# Side-chain recognition between a minibinder and a Geomicrobium protein

The target was a BclA C-terminal domain-containing protein from Geomicrobium.

Target sequence: MGNYFNSRHFRHCEDGIEINNNLINGPGVVGTGTIPTTPTVPTTPPGDLSFGIFNTVTATVAAGANVPLDTNTTLIGTAISHAPGDAEIVLNEPGTYSITYTAVATGLTVGDAVGLQILQDATLIPGSATTGTSPATLTGSATVTVTTVPSVVVLNNTNDATLTDVTVNVSKTA

Starting minibinder sequence: SLDDVESIERTDERLDGRDRVLFRLRSKDGTIRDYFYSKYADIIEENYKRRFPGKPFRTIPPNLN

Co-folded model of the target and the binder:
């Protein structure tokens, strides 16, 4: 007699077919290349759901310096490592990561340039830079691809500034 | 992309009793960017060399302060 856990439950026993009869956000058809009209929510348990939210209330940061991230408000999984107070975020798994950031930047003088950007392994991720004129809220994002682990990501500050309410979100998306 | 980077130099420094590493990136247009790290410089160096094996990379001897 087989294990009922494996044969009679809608728990997936490696059969993708059961997915399309669950009460999920799109009981749509899968497995034939058909695009459902509603998104199909994955029924696979998160194996290593990975994301982090890092915050700094205030930091005075020199031009070219990396932004320290004082608090791990959230850190789930092992693909993303960060020690409180470090600027450096370590990515430990190959894949694709989405990074977003926001901060209020106040330069030395009203009207001065302020800027933030994402570096991966000491190089700028194209499209990640946001600039403004002091005082400004700077919001930006980057998609980071990791092929060789570990890889090091930072929020980099381009002009002398005091940064307040810094938030960095990192999610592994694939 | 890293296509804009022509070369990178690494300088290990000791400043005010603290170790840090400078990465100096030179772009194809001659622009220089200096990035300072207190941790993981060896990882960063190895990832650069593996990703761009034909790009010049130099380690500058440390300044003794």

All structures and binding effects described here were computed rather than measured.

## The loop after strand 3

Consider the binder mutation Y40L. Relative to the starting design, which served as the reference, predicted affinity was sharply lowered. In this loop, Y40 had rested against target E88, V90 and V152. With leucine, the binder could not be placed reliably, suggesting that this patch needed a broad ring more than hydrophobicity alone.

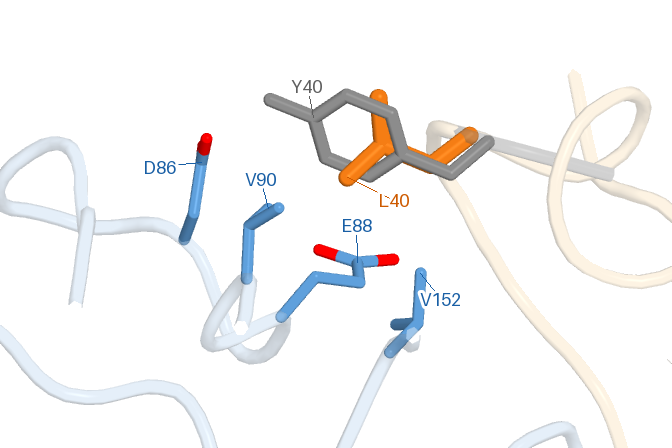
Y40L is shown near target D86, E88, V90 and V152, with the old side chain gray, the new one orange and target residues blue. These views use one predicted model apiece and draw its polar contacts as dashes; the text follows the consensus of the predictions, so the two can differ.

The short version for S38K+Y40I: likely much worse binding. Binder S38, in the same loop, had only grazed target E88. Replacing the ring at 40 with an aliphatic group again left the complex uncertain, although the lysine's contribution could not be separated.

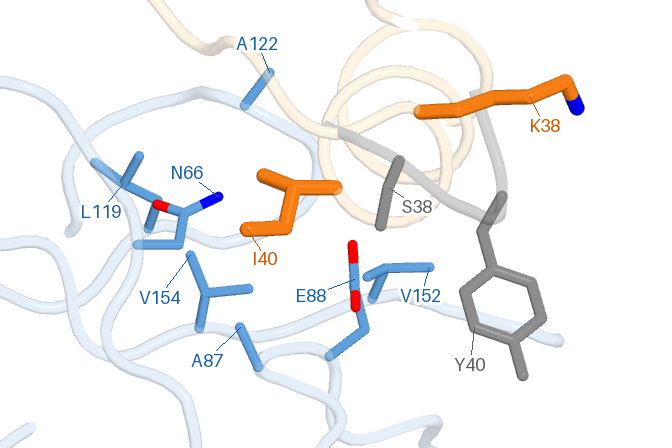
S38K+Y40I is overlaid on the reference pose near target E88, V152 and V154.

## Helix 1

The next mutation was I44M, and the computed verdict was strongly destabilizing for binding. The binder's helical I44 had fitted against target D121, A122 and V152, whereas the variant had no dependable binding mode. Methionine is also nonpolar, so its longer, unbranched shape was the probable difficulty.

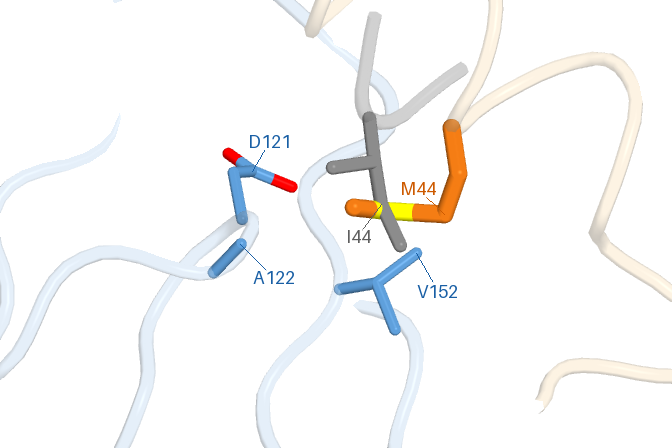
I44M is shown near target D121, A122 and V152.

For R50I+R51E, the predicted effect on binding was very unfavorable. Farther along the helix, R50 had leaned on target T148 and R51 had brushed target Q120. No convincing arrangement emerged for the variant. Trading two positive charges for a negative one may have suited this rather acidic surface poorly, but neither mutation was tried alone.

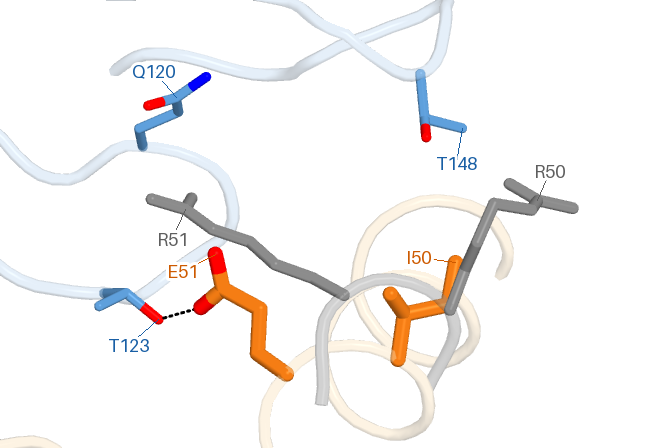
R50I+R51E is shown near target Q120, T123 and T148.

## Strands 2 and 3

Consider F23Y+L25N, both in binder strand 2. Modelled affinity fell far below that of the reference. Y23 preserved the phenylalanine's contact with target A122, but N25 gave up the leucine's contact with target T123. Binder R51 and F52 found new partners, while Y37 lost its packing and K39 its backbone hydrogen bond with target E88. Added polarity in a nonpolar patch was a plausible cause.

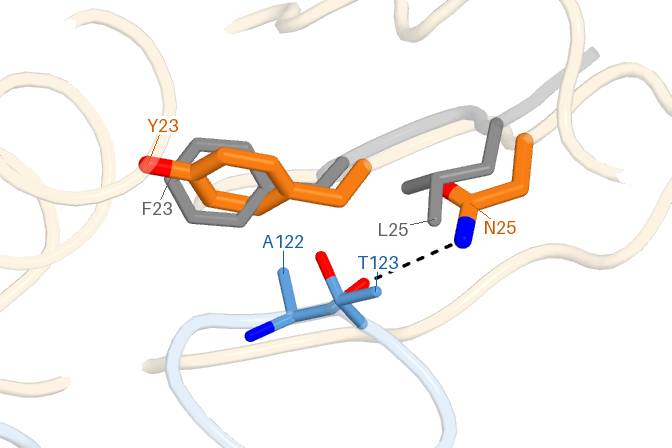
F23Y+L25N is shown near target A122 and T123.

The short version for R18K+Y35I: likely better binding. Position 18, in strand 2, made no lasting target contact with either residue. In strand 3, Y35 had lain against target L119 and N156; I35 kept only L119, and binder F52 gained contact with target T123. Isoleucine favors strands and suits a leucine partner, but the pairing prevented crediting either mutation. This variant became the reference.

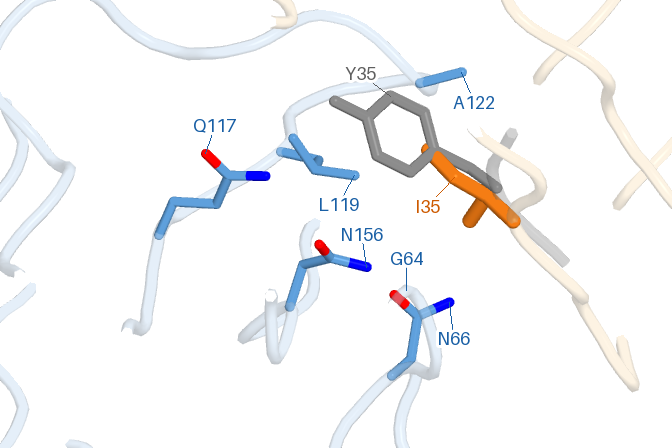
Y35I is shown near target L119, A122 and N156.

The next step introduced Y37H+I44M, and the computed verdict was strongly destabilizing for binding. Y37, in strand 3, had covered target E88 and V154, with I44 against target D121, A122 and V152. The variant's position on the target was unresolved. Since I44M alone had done as much in the starting design, little could be learned about histidine.

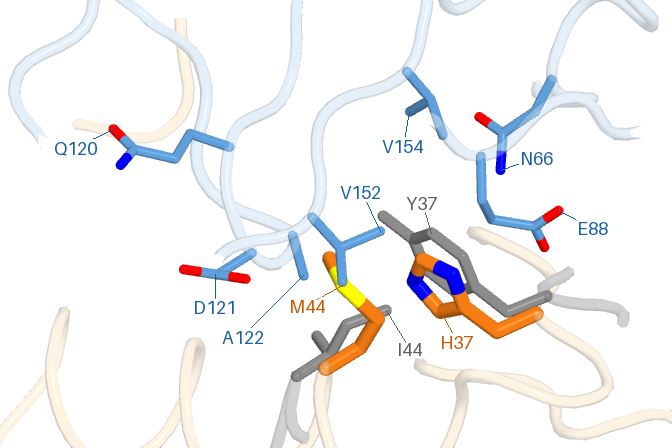
Y37H+I44M is overlaid on the reference pose near target E88, D121, A122, V152 and V154.

## Loop contacts and the helix face

For K39R+F52D, the predicted effect on binding was very unfavorable. Both positions lay in binder loops. K39 had packed against target D86, formed a salt bridge with it and made a backbone hydrogen bond to target E88; arginine retained only the salt bridge. D52 abandoned the phenylalanine's contact with target T123. Keeping the charge pair was apparently insufficient, though either mutation could have caused the decline.

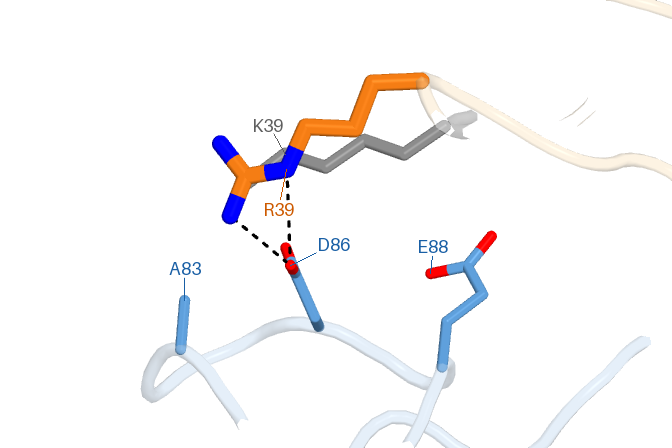
K39R is shown near target A83, D86 and E88.

Consider L2V+I43L. Relative to the reference, predicted affinity was lowered. Near the binder's N-terminus, the shorter valine no longer reached target L124. In the helix, L43 kept the isoleucine's contact with target P150 and added V152, but binder Y37 lost its packing on target E88. The added contact seemingly did not offset the losses.

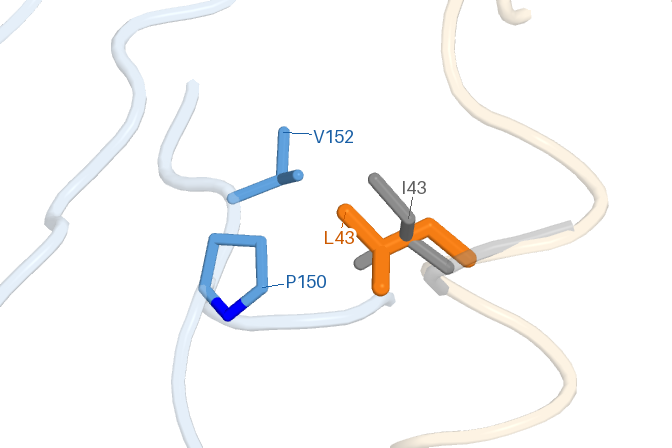
I43L is shown near target P150 and V152.

The short version for Y37F+I44E: likely much worse binding. The ring contacts of Y37 and the snug fit of I44 gave way to an uncertain complex. Glutamate would have put a negative charge beside target D121 and against nonpolar A122 and V152, making it the chemical suspect, although this step alone could not establish that.

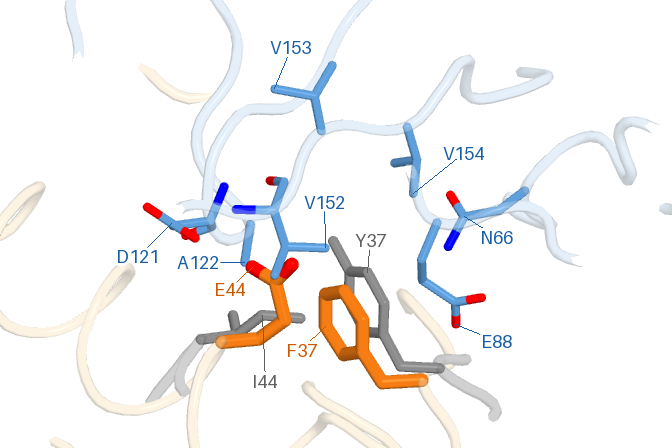
Y37F+I44E is overlaid on the reference pose near target E88, D121, A122, V152 and V154.

## Around the target's D121–T123 loop

The next mutation was Y48H, and the computed verdict was destabilizing for binding. Y48, in the binder's helix, had made only glancing contact with target D121 and T123. Histidine formed hydrogen bonds to the D121 backbone and to T123. These may not have repaid the cost of removing water from the polar groups.

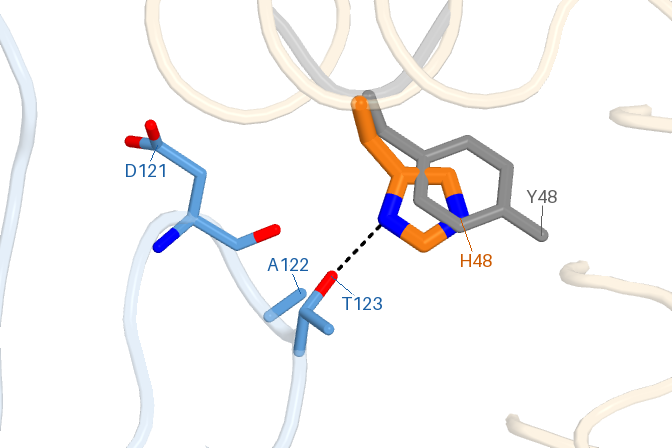
Y48H is shown near target D121, A122 and T123.

For F23H, the predicted effect on binding was very unfavorable. F23 had sat against target A122, which histidine scarcely reached. Binder Y37 also lost its packing on target E88, and F52 on target T123. The larger, nonpolar ring probably supported the surrounding interface as well as making its own contact.

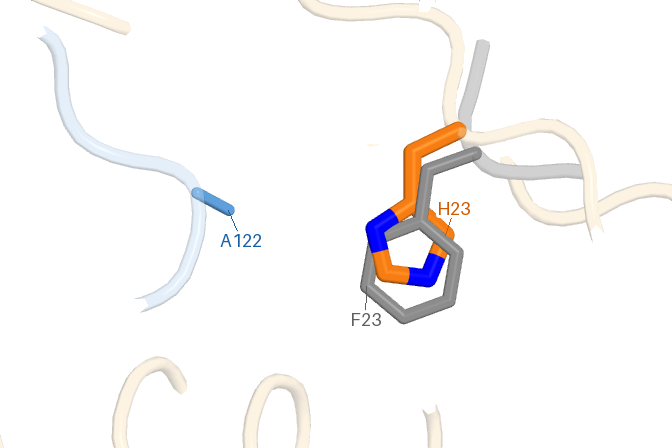
F23H is shown near target A122.

Consider Y48L. Relative to the reference, predicted affinity was raised. Where tyrosine had skimmed the target loop, leucine settled against A122. Binder L25 and I35 also gained contact with that alanine, while F23 and I44 lost theirs, and R51 formed a hydrogen bond to target T123. A compact hydrocarbon side chain appeared to suit the alanine's methyl group. This mutation was carried into the new reference.

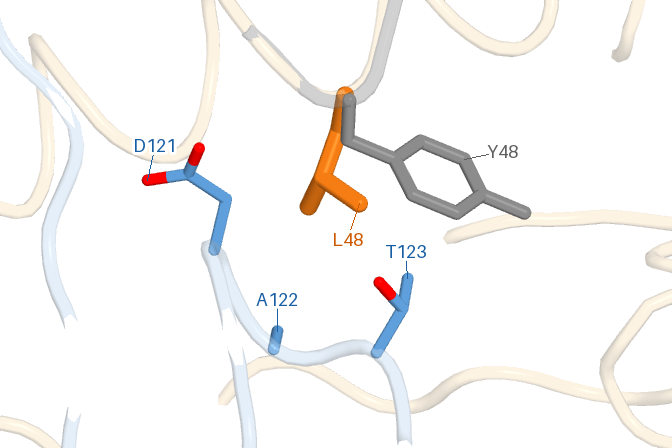
Y48L is shown near target D121, A122 and T123.

The short version for L48Q: likely much worse binding. Glutamine exchanged the packing on target A122 for a hydrogen bond to the target D121 backbone, and binder R51 lost its bond to target T123. Together with histidine, this suggested that position 48 gained more from nonpolar fit than from hydrogen bonding.

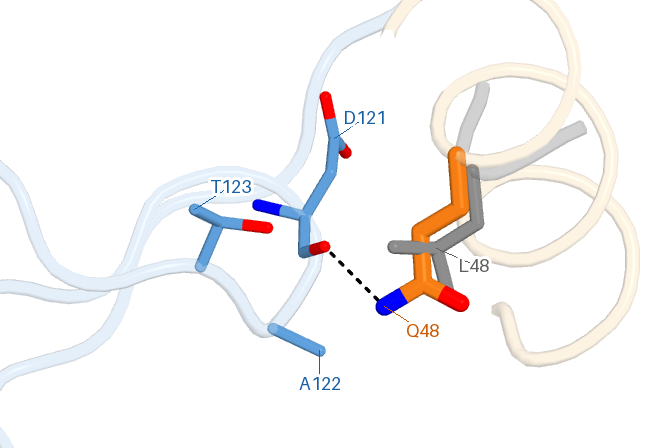
L48Q is shown near target D121, A122 and T123.

## The aromatic residues of strand 3

The next mutation was F36Y, and the computed verdict was roughly neutral for binding. Both residues made a backbone hydrogen bond to target N66, though binder I35 lost contact with target A122 in the variant. A main-chain interaction would be expected to tolerate a hydroxyl added to the ring. The reference was retained.

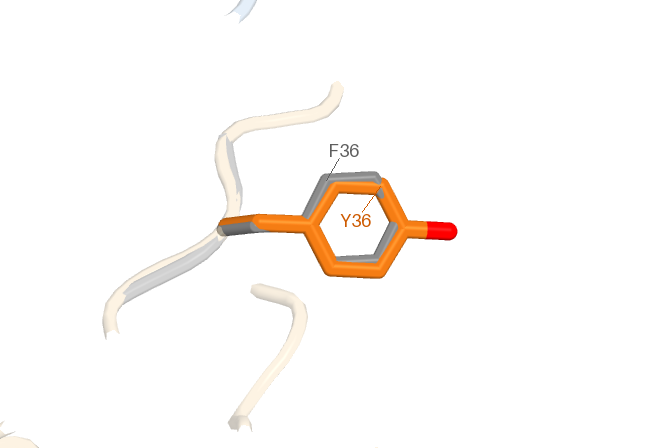
F36Y is shown, with no target residue close enough to be drawn.

For Y37F, the predicted effect on binding was essentially null. In this reference, Y37 had packed against target E88, A122 and V154 and made a hydrogen bond to the A122 backbone. Phenylalanine kept the packing without the bond, while binder I35 and L48 lost contact with A122. The ring therefore seemed more important than its hydroxyl. This also pointed to I44E as the problem in the earlier pair, although the background had since changed. Tyrosine was retained.

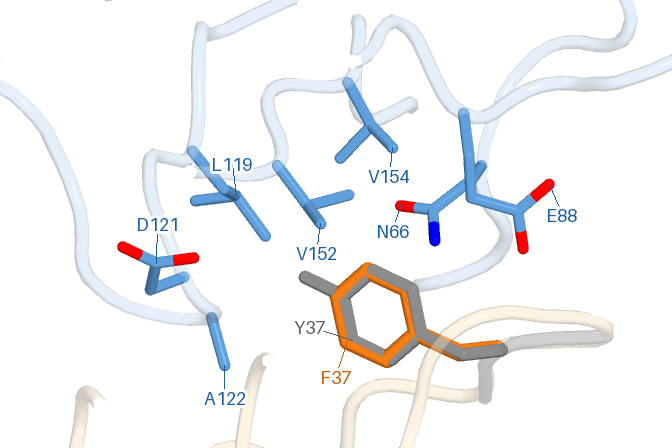
Y37F is shown near target E88, A122 and V154.

## What the target wanted from a binder

The best design carried R18K+Y35I+Y48L. It was predicted to bind better than the starting design, and its interface was modelled with confidence.

Final sequence: SLDDVESIERTDERLDGKDRVLFRLRSKDGTIRDIFYSKYADIIEENLKRRFPGKPFRTIPPNLN

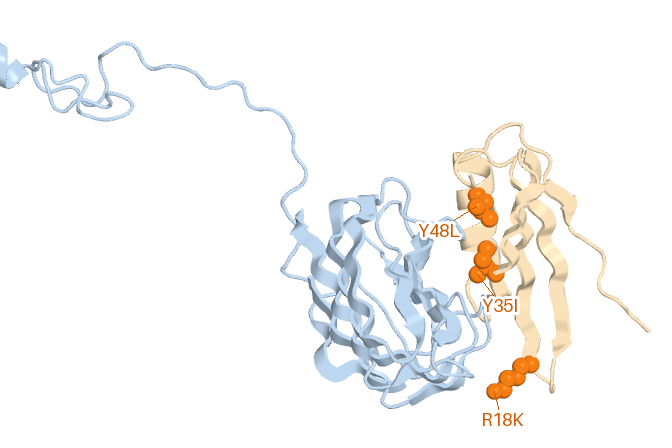
The final complex is shown with the target pale blue, the binder pale orange and the side chains that differed from the start as orange spheres.

The predictions favored aromatic rings over the target's strands: tyrosine at binder position 40 against V90 and V152, and tyrosine or phenylalanine at 37 against V154. Around the target's D121–T123 loop they favored nonpolar residues, with isoleucine at binder position 44, leucine at 48 and phenylalanine at 23.

Evidence from paired mutations was less specific, but supported binder I35 against target L119, K39 against target D86, and keeping L25, R50, R51 and F52. Position 36 bound through its backbone and accepted either ring tried.

The predictions argued against aliphatic replacements at binder position 40, methionine or a negative charge at 44, and histidine at 23. They also disfavored polar residues at 48, even those that made new hydrogen bonds.